# What a Lysine-Rich Helix Pair Asks of a Small Binder: Mutations Against MntR

The target is MntR from Hippea, a member of a family of transcriptional regulators that respond to manganese. The binder is an 86-residue helical miniprotein. We follow it through a series of variants, each built on the best design so far, which we call the working design. All structures here are modelled, and every verdict on binding is a prediction drawn from the computed interface, not a measurement.

Target, MntR: MEDVKLTPSTEDYLKTIYEITKSNKVVRIKDIAKSLDVKMPSVVNAVKQLEAKNLVIHETYGYIELTPLGEKIGKKLDERHRILKEFLSDVLQVDSTISSQDACAIEHYLHPETVDRVVKFLNFLRLSPDGEPGWLKKFKLYLKTGKKECDKLEDGG

Starting binder: SSEEELEALEAEADALGYEAEDIVDILVARMMQGLATEEDVELLEATAEEVLANLAQLDDEDSYEYWAEEFEGVIKRLREAVKANQ

A model of the two together, with the target as the first chain:
């Protein structure tokens, strides 16, 4: 991670600031506090840590802005979340809300190689003629019926 | 207990932080519209005093420094805007 070491908590703050910035909104302490469901003093402490790492700038009127480095890292954190959520929802068929919660819970602890393999796996699935491989269609049917109606898969394919 | 007292101080700091940012938003909007008054400056100064006193009790240096810098900057600009309206 570009030589900047962040704790899981600090990653969540930076990702949240990035998300609010993407919405073309001014980022303030209260916006972060509401988004993460934490008290404002905790947010101030986190913002001071991000500022010390040159990831954010505290502007006049309480505005928090990303530096170019902060934006770069924040974007990577957001993409990691999106990829994990996609895997959980589109492959494992987990409800979208639960997928988002579980992605948030695990994303900080995965090595970059694991995330890269999830990306490559998702891209590989999209290469199927219908955009979805036959084994995934059979898995979805299994989830609905609980039956092994497709026991005759010849190559696991 | 001292744990309950600390929790109460943190809850107050949280509530005052929301109130402070709301007040700043309102006063900045008034300033941008050319409507800033001495009463606006007085409100902001009173808000700053309350927030900083609370944070001093909490012994949270990071929050105190953050809000002190924020209030100092906004108060300065608000005073300049009031003078420009005279």
């Amino acid at each position: 991670m570009e030589d900047v070491k962040l704790t899981p908590s600090t990653e969540d703050y930076l990702k949240t600031i990035y998300e609010i910035t993407k919405s073309n909104k001014v980022v303030r302490i209260k916006d972060i506090a509401k988004s993460l469901d934490v008290k404002m003093p905790s947010v101030v402490n986190a913002v001071k840590q991000l500022e010390a790492k040159n990831l954010v700038i505290h502007e006049t009127y309480g505005y928090i802005e990303l530096t170019p480095l902060g934006e770069k890292i924040g974007k990577k954190l957001d993409e990691r979340h999106r990829i994990l959520k996609e895997f959980l929802s589109d492959v494992l068929q987990v409800d979208s809300t639960i997928s988002s919660q579980d992605a948030c819970a695990i994303e900080h602890y995965l090595h970059p190689e694991t995330v890269d393999r999830v990306v490559k796996f998702l891209n590989f699935l999209r290469l199927s003629p219908d955009g979805e491989p036959g084994w995934l269609k059979k898995f979805k049917l299994y989830l609905k019926t609980g039956k092994k109606e497709c026991d005759k898969l010849e190559d696991g394919g | 207990s001292s744990e309950e007292e600390l929790e109460a101080l943190e809850a107050e700091a949280d509530a005052l932080g929301y109130e402070a940012e709301d007040i700043v938003d309102i006063l900045v909007a008034r300033m941008m519209q050319g409507l800033a008054t001495e009463e606006d400056v007085e409100l902001l100064e009173a808000t700053a005093e309350e927030v900083l006193a609370n944070l001093a009790q909490l012994d949270d240096e990071d929050s105190y420094e953050y809000w002190a810098e924020e209030f100092e900057g906004v108060i300065k600009r608000l005073r300049e805007a009031v003078k420009a309206n005279q």

## The site

The target surface combines positive charge with greasy patches. Its helices offer Lys30, Lys34 and Lys48 alongside Ile29, Met40, Pro41 and Val44. Nearby loops add Arg28, Lys39 and Tyr61, and strands contribute His58, Gly62 and Ile64.

The binder meets this surface with its first and third helices. On helix 1, Asp14 sits by Lys39 and hydrogen-bonds to the backbone of Met40, while Tyr18 lies against Lys30, Lys34 and Met40. Glu21 hydrogen-bonds to the backbone of Ile29 and Lys30. Asp22 and Asp25 form salt bridges with Lys30, and Asp25 also pairs with Arg28. Val28, Met31 and Met32 gather around Tyr61. On helix 3, Tyr66 rests on Ile29, Val44 and His58, Glu65 pairs with Lys48, and Glu70, Val74 and Arg77 reach the Tyr61 area.

As you read, try guessing each outcome from the mutation before reading on.

## E10Y with D62N

This variant changes Glu10 on helix 1 to tyrosine and Asp62 on helix 3 to asparagine. Assuming the binder acquires both, the complex is predicted to be more stable. Glu10 only grazed the target's Lys39, whereas Tyr10 lies against Pro41. Asn62 keeps Asp62's contact with Lys48 and adds a hydrogen bond to Asn45. An aromatic ring suits a proline surface, which may help, but the two mutations are not separated. Both are carried forward.

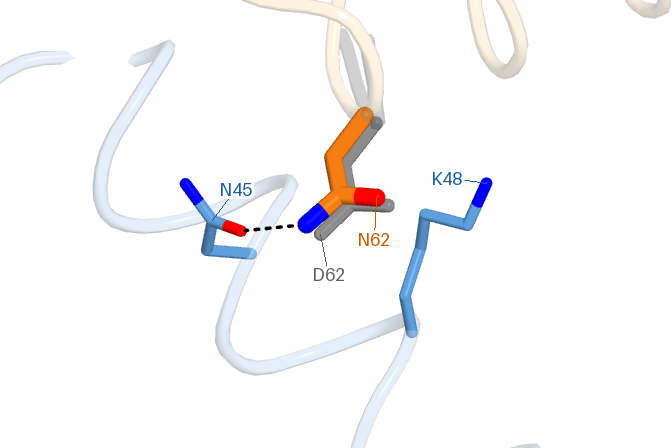
D62N in close-up, with the old side chain in gray, the new one in orange, and the target's Asn45 and Lys48 in blue. In every panel, a dashed line is a polar contact in that particular model; only those that persist from model to model count as bonds in the text.

## E21R with E70H

Here Glu21 on helix 1 becomes arginine and Glu70 on helix 3 becomes histidine. Set against the working design, the variant's predicted binding is judged far worse. Glu21 had been hydrogen-bonded to the backbone of Ile29 and Lys30, and Glu70 to that of Gly62. The model finds no trustworthy placement for the variant, so there are no new contacts to read. Arginine would put positive charge beside Arg28 and Lys30, a likely source of repulsion, though E70H may contribute. The working design stays.

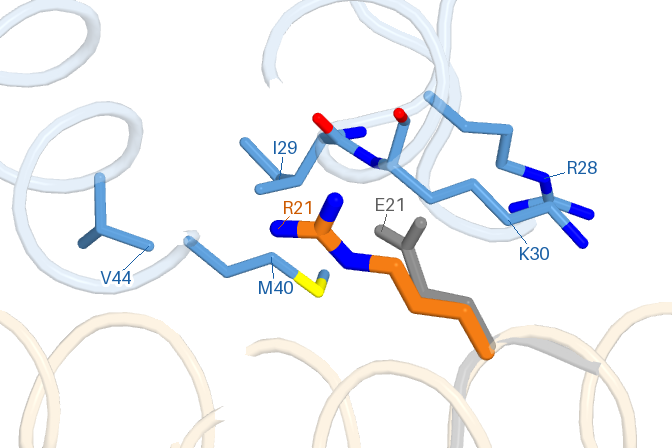
E21R, with the variant laid onto the earlier design's pose, near the target's Arg28, Ile29, Lys30, Met40 and Val44.

## V24E, M31V and E70Y

Two helix 1 residues change, Val24 to glutamate and Met31 to valine, along with Glu70 to tyrosine on helix 3. Once all three are made, the binder is expected to grip the target more loosely than the working design does. Val24 had only brushed Arg28 and Tyr61, and Glu24 holds no steady contact. Val31 loses Met31's contact with Tyr61, and the neighbors Val28 and Met32 let go of that ring too. Tyr70 still rests on Gly62, but without Glu70's hydrogen bond. The thinner nonpolar cover over Tyr61 may explain the drop, though no single mutation can be blamed. None is kept.

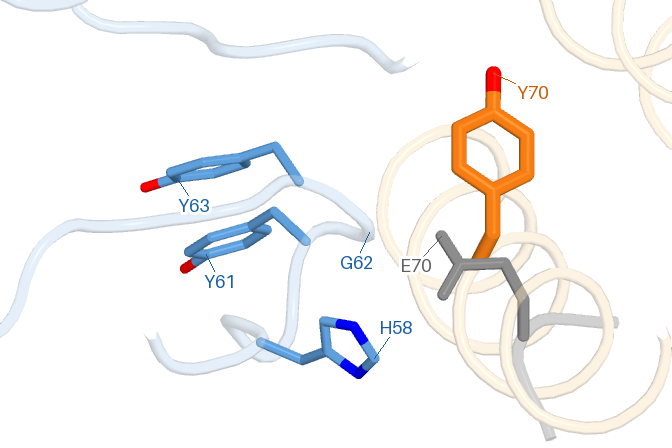
E70Y in close-up, with the target's His58, Tyr61, Gly62 and Tyr63.

## D14T, G17L and D22W

All three mutations fall on helix 1: Asp14 to threonine, Gly17 to leucine and Asp22 to tryptophan. The variant is predicted to show far weaker binding than the working design. Thr14 is modelled with the same contacts to Lys39 and Met40 that Asp14 had, and Leu17 settles against Met40, which Gly17 had merely grazed. Ser63 also gains contacts with Pro41. But Trp22 makes no steady contact where Asp22 had a salt bridge with Lys30, and Glu21 loses its hold on Ile29 and the backbone of Lys30. Lost charge pairing is a plausible cause, but the mutations came together. The working design is unchanged.

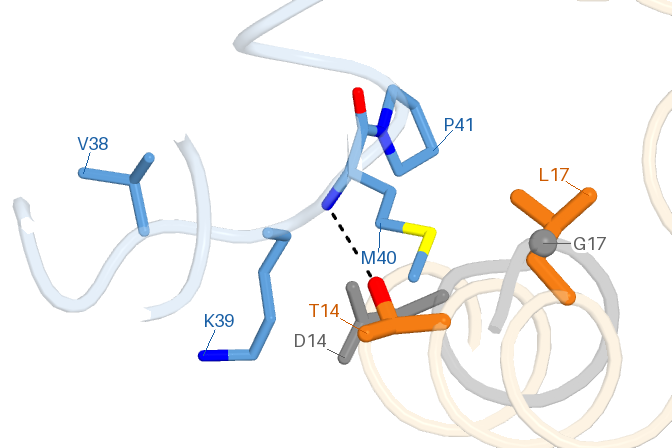
D14T and G17L in close-up, with the target's Val38, Lys39, Met40 and Pro41.

## Y66F

This single mutation on helix 3 removes one hydroxyl group, turning Tyr66 into phenylalanine. Assuming the binder acquires it, the complex is predicted to be more stable. Tyr66 touched Ile29, Val44 and His58; Phe66 keeps all of these and also reaches Lys48 and Ile64. Nearby, Trp67 now rests on Ile29 and Val44, and Glu70 forms a salt bridge with Arg28. The likely reason is polarity: a plain aromatic ring fits among nonpolar side chains without a hydroxyl to accommodate. Y66F joins the working design.

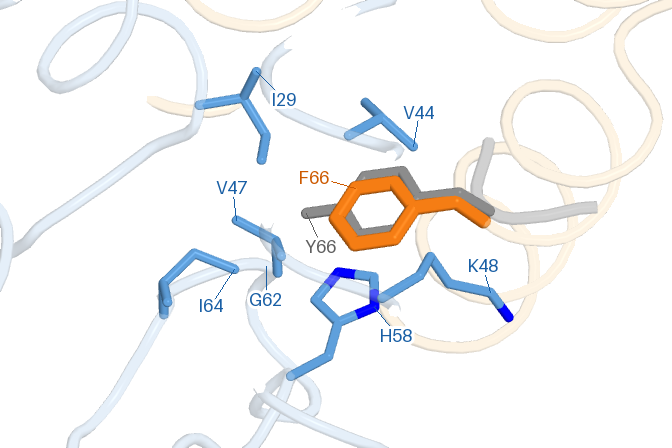
Y66F in close-up, with the target's Ile29, Val44, Val47, Lys48, His58, Gly62 and Ile64.

## E21Y with F66T

Glu21 on helix 1 becomes tyrosine, and the new Phe66 on helix 3 becomes threonine. Compared with the working design, the variant is judged a far worse binder by prediction. In the working design, Glu21 holds the backbone of Ile29 and Lys30, and Phe66 fills the space between Ile29, Val44 and Ile64. The variant has no reliable modelled placement. Tyrosine gives up the negative charge, and threonine is too small to replace a phenyl ring; either or both could account for the loss. Neither is kept.

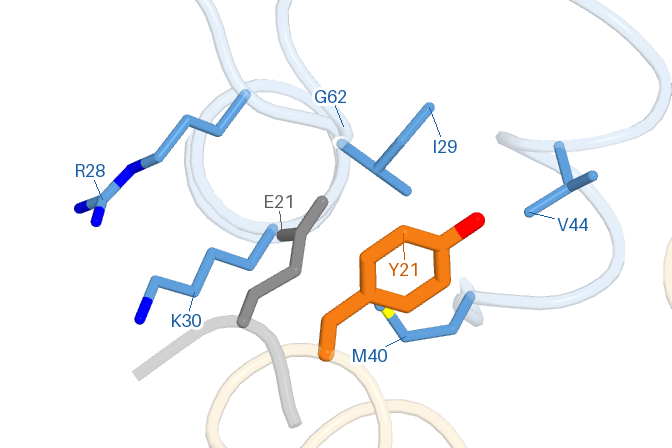
E21Y in close-up, with the target's Arg28, Ile29, Lys30, Met40, Val44 and Gly62.

## E70M

Glu70 on helix 3 becomes methionine, with nothing else changed. Once this is made, the binder is expected to grip the target about as tightly as the working design does. Glu70 had a salt bridge with Arg28 and a hydrogen bond to His58. Met70 gives up both and keeps its contact with Gly62, while Arg77 gains a hydrogen bond to Tyr61. Methionine's nonpolar contact may offset the lost polar ones. With no predicted gain, the working design keeps Glu70.

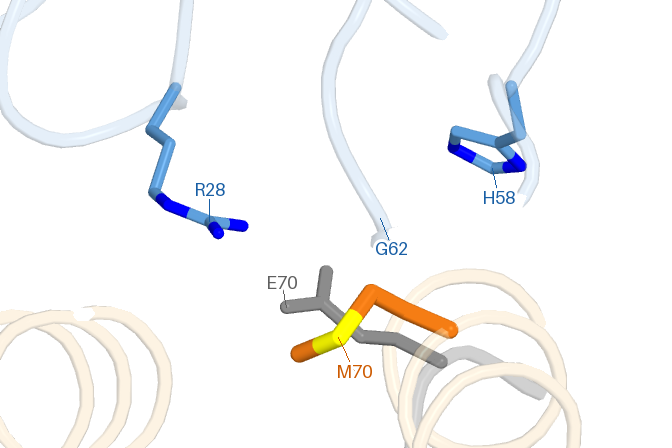
E70M in close-up, with the target's Arg28, His58 and Gly62.

## E21D with D25L

On helix 1, Glu21 is shortened to aspartate and Asp25 becomes leucine. The variant is predicted to show weaker binding than the working design. Asp21 keeps its charge and forms salt bridges with Arg28 and Lys30, but it no longer touches Ile29 or Met40 or hydrogen-bonds to the backbone of Ile29 and Lys30. Leu25 still lies against Arg28 but cannot form Asp25's salt bridges with Arg28 and Lys30. The loss of a charge at 25 and of reach at 21 both fit the result, and the variant does not separate them. The working design stands.

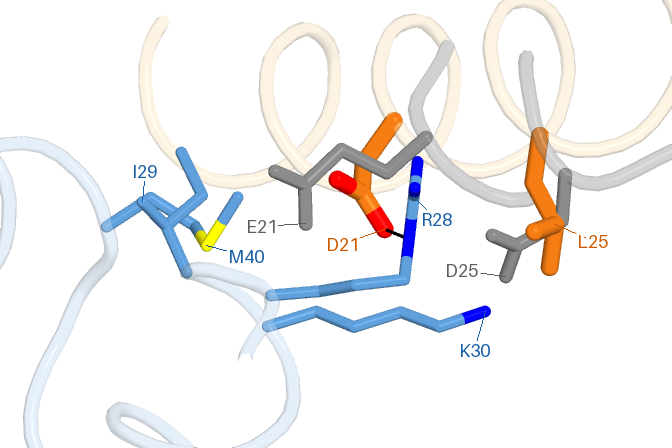
E21D and D25L in close-up, with the target's Arg28, Ile29, Lys30 and Met40.

## S63K with F66Y

Both mutations are on helix 3: Ser63 to lysine, and Phe66 back to tyrosine. Assuming the binder acquires them, the complex is predicted to be far less stable. Ser63 had only slight contact with Pro41 and Val44, while Phe66 rested among Ile29, Val44 and Ile64. The model offers no dependable placement to inspect. The earlier Y66F comparison already favors phenylalanine, so F66Y should cost something; the rest may come from adding a positive charge to a lysine-rich surface. Neither is adopted.

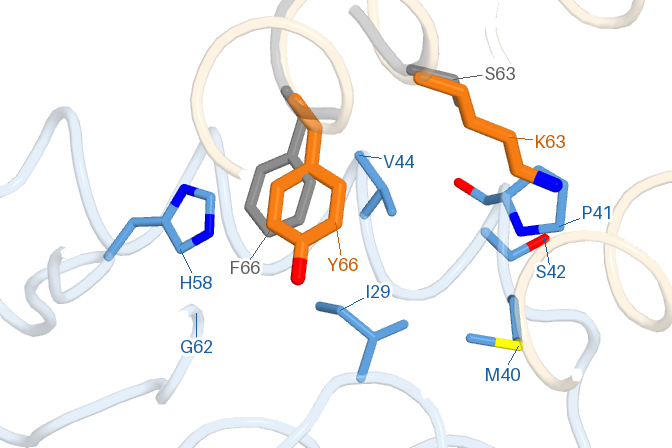
F66Y and S63K, with the variant laid onto the earlier design's pose, near the target's Ile29, Met40, Pro41, Ser42, Val44, His58 and Gly62.

## D14E, E21F and D25Q

Three acidic residues on helix 1 change: Asp14 to glutamate, Glu21 to phenylalanine and Asp25 to glutamine. Measured against the working design, the variant's predicted binding is judged far worse. Asp14 had paired with Lys39, Glu21 had held the backbone of Ile29 and Lys30, and Asp25 had bridged Arg28 and Lys30. The variant has no placement firm enough to show what replaces them. Two of the mutations remove negative charge facing a positive surface, a likely part of the problem, but their shares are unknown. All three are dropped.

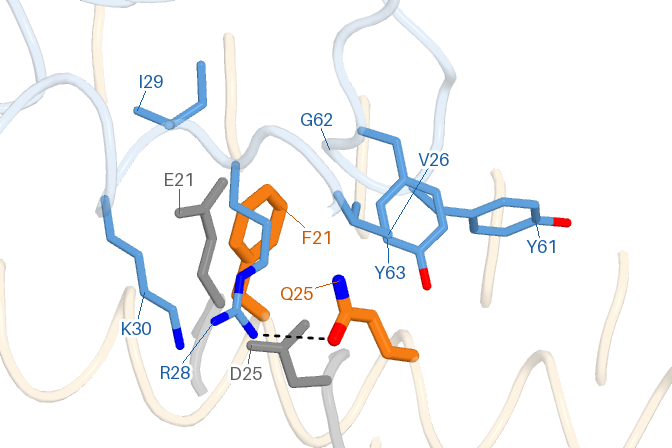
E21F and D25Q in close-up, with the target's Val26, Arg28, Ile29, Lys30, Tyr61, Gly62 and Tyr63.

## Y10W with R77A

Tyr10 on helix 1 becomes tryptophan, and Arg77 on helix 3 is cut back to alanine. Once both are made, the binder is expected to hold the target more loosely than the working design does. Yet Trp10 still lies against Pro41, and Ala77 still touches Tyr61. Elsewhere, Asp25 loses its packing against Arg28 and Trp67 leaves Val44, while Glu70 gains a hydrogen bond to the backbone of Gly62. These modest shifts do not clearly explain the result. The working design keeps Tyr10 and Arg77.

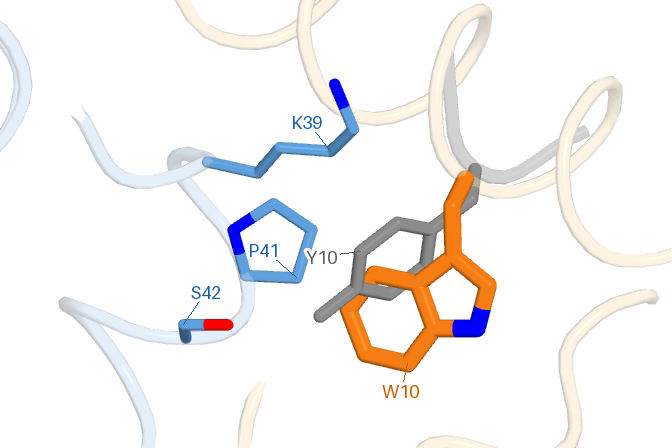
Y10W in close-up, with the target's Lys39, Pro41 and Ser42.

## R77D

Arg77 changes again, this time alone and to aspartate, which reverses its charge. The variant is predicted to bind on par with the working design. Arg77 rested on Tyr61; Asp77 does too, and adds a hydrogen bond to it. Asp60 and Glu70 also gain hydrogen bonds, while Trp67 lets go of Ile29 and Val44. Gains and losses may simply cancel. The working design remains as it was.

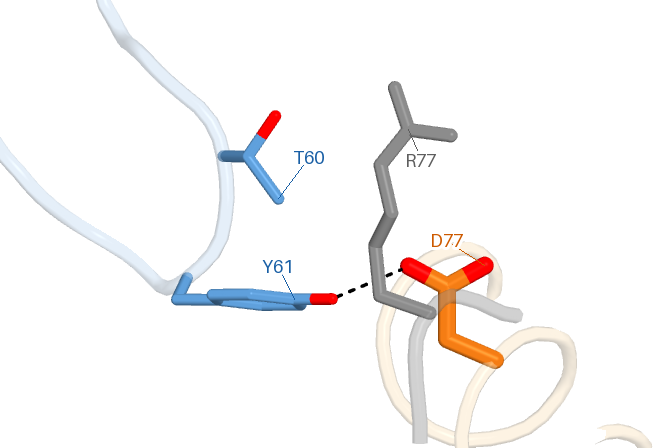
R77D in close-up, with the target's Thr60 and Tyr61.

## E21G with F66L

Glu21 on helix 1 is reduced to glycine, and Phe66 on helix 3 becomes leucine. Assuming the binder acquires both, the complex is predicted to be far less stable. Glycine has no side chain with which to replace Glu21's hydrogen bonds to the backbone of Ile29 and Lys30. Leucine is nonpolar like phenylalanine but lacks the flat ring that lay among Ile29, Val44 and Ile64. No credible placement emerges for the variant, so the damage cannot be divided between them. Both are rejected.

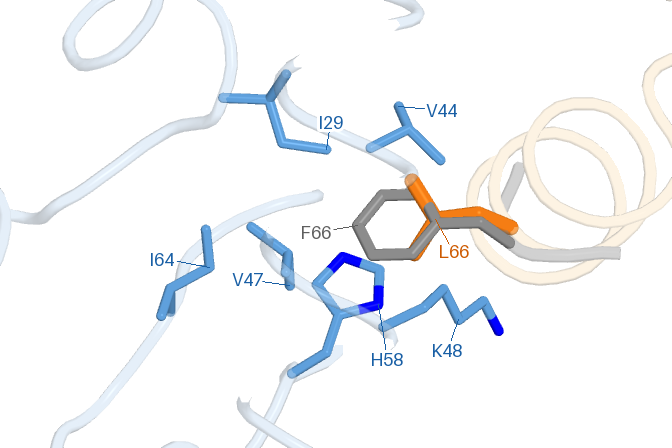
F66L in close-up, with the target's Ile29, Val44, Val47, Lys48, His58 and Ile64.

## Y18W

Tyr18, near the middle of helix 1, becomes tryptophan. Beside the working design, this variant is predicted to be the worse binder. Trp18 keeps Tyr18's contacts with Lys30, Lys34 and Met40 and adds Ala33. The changes elsewhere are less favorable: Trp67 leaves Met40 and Val44, and Glu70 no longer rests on His58. The bulkier side chain may disturb its neighbors, so that more contact at one position does not mean a better interface. Tyr18 stays.

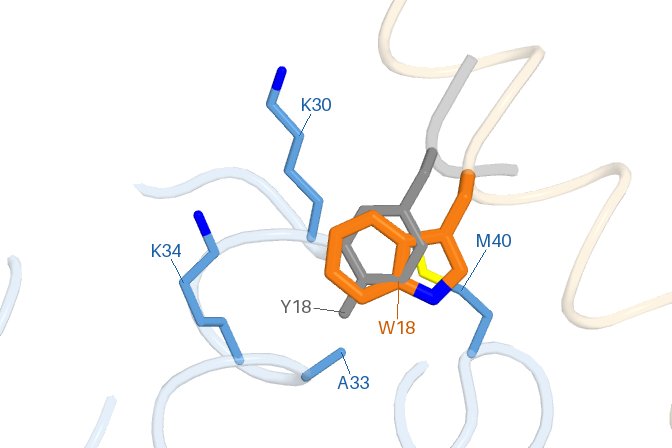
Y18W in close-up, with the target's Lys30, Ala33, Lys34 and Met40.

## D14G

Asp14 on helix 1 loses its whole side chain in a change to glycine. Once this is made, the binder is expected to grip the target far more loosely than the working design does. Asp14 had a salt bridge with Lys39 and a hydrogen bond to the backbone of Met40. Gly14 does little more than graze Met40, and Glu21 loses its contact with that residue too. Small gains by Asn62 and Phe66 do not compensate. Losing a negative charge beside a lysine is the simplest explanation, and here the mutation stands alone. Asp14 is retained.

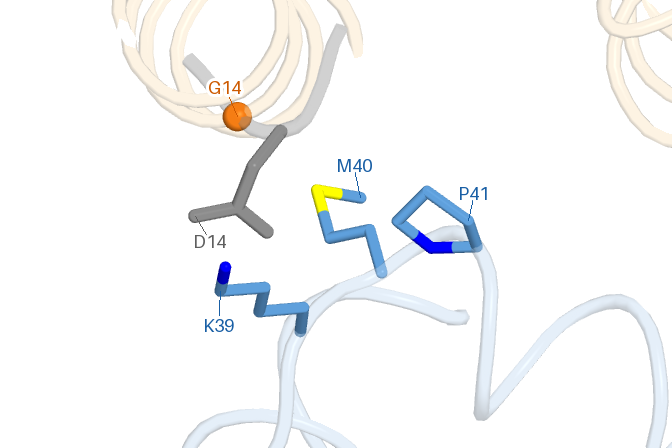
D14G in close-up, with the target's Lys39, Met40 and Pro41.

## D22E

Asp22 on helix 1 becomes glutamate, which has the same charge on a longer side chain. The variant is predicted to show weaker binding than the working design. Glu22 still forms the salt bridge with Lys30. Asp25 loses its packing on Arg28, and Trp67 leaves Ile29 and Val44, but R77D showed the same losses with no predicted penalty. The contacts therefore leave this result unexplained. Asp22 stays.

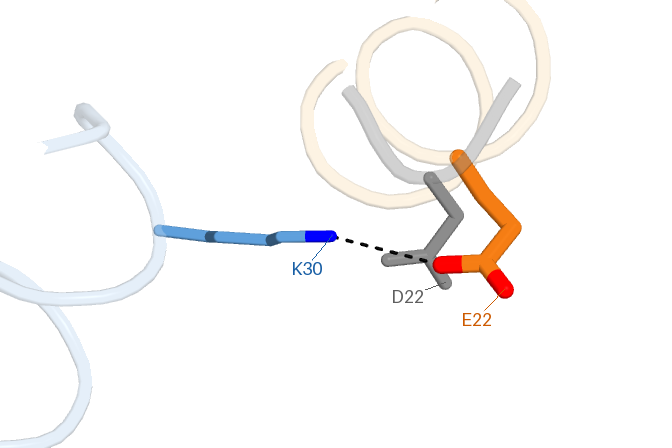
D22E in close-up, with the target's Lys30.

## D60E, E70M and R77D

This variant lengthens Asp60, in the loop before helix 3, to glutamate, and brings back E70M and R77D together. Assuming the binder acquires all three, the complex is predicted to be more stable. Asp60 had only skimmed Pro41; Glu60 rests against it and hydrogen-bonds to Asn45. Met70 lies on Tyr61 and Gly62, and Asp77 again both touches and hydrogen-bonds to Tyr61. Glu69 gains a hydrogen bond to His58, though Glu65 loses its salt bridge with Lys48. Since E70M and R77D were each predicted to be neutral alone, the gain probably comes from D60E or from the combination. All three are carried forward.

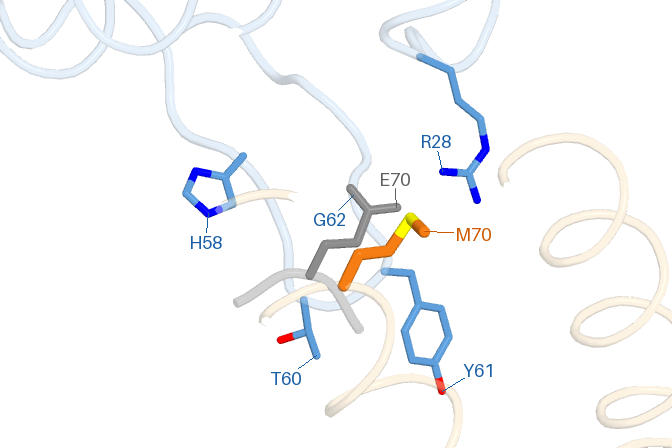
E70M in close-up, with the target's Arg28, His58, Thr60, Tyr61 and Gly62.

## The best design

That variant is the overall best. It differs from the starting binder by E10Y, D60E, D62N, Y66F, E70M and R77D, and is predicted to bind far more strongly than the start.

Final binder: SSEEELEALYAEADALGYEAEDIVDILVARMMQGLATEEDVELLEATAEEVLANLAQLDEENSYEFWAEMFEGVIKDLREAVKANQ

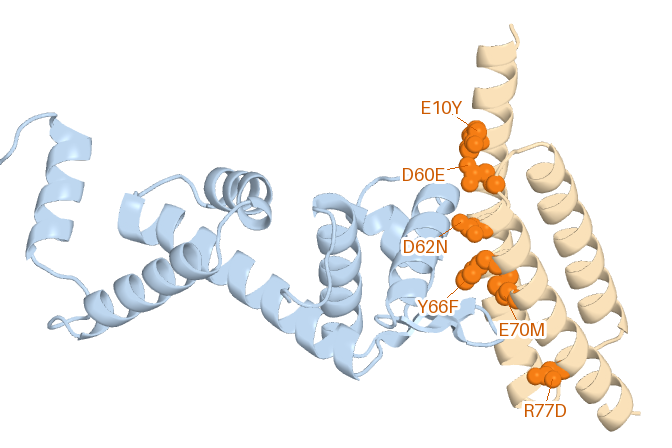
The whole final complex, with the target in pale blue, the binder in pale orange, and the side chains that differ from the start as orange spheres.

## What this target wants from a binder

The predictions favor a row of acids on helix 1, facing Arg28, Lys30 and Lys39. Asp14 has the clearest support, since removing its side chain alone is predicted to be very costly. Asp22 is preferred over glutamate, although the contacts do not say why. Glu21 looks important: arginine, tyrosine, aspartate, phenylalanine and glycine all coincide with predicted losses, but always alongside other mutations. The same caution applies to Asp25, where leucine and glutamine were tried only in company.

Position 66 on helix 3 calls for a flat, nonpolar ring. Phenylalanine is favored over tyrosine in a direct comparison; threonine and leucine appear only in poor combinations. At position 18, tyrosine is favored over the larger tryptophan.

Along the edge near Pro41, Asn45 and Lys48, the best design uses Tyr10, Glu60 and Asn62, though none of these was tested alone. Around Tyr61, it keeps nonpolar cover from Val28, Met31 and Val74. Positions 70 and 77 are more forgiving: methionine and aspartate, respectively, are predicted to be neutral alone and are part of the best combination.

What to avoid, as far as the predictions go, is stripping negative charge from helix 1, adding positive charge near the target's lysines, or putting small or polar side chains where Phe66 sits. It is also unwise to judge a mutation by its own contacts alone: Y18W gains a contact and D22E keeps its salt bridge, yet both are predicted to bind less well.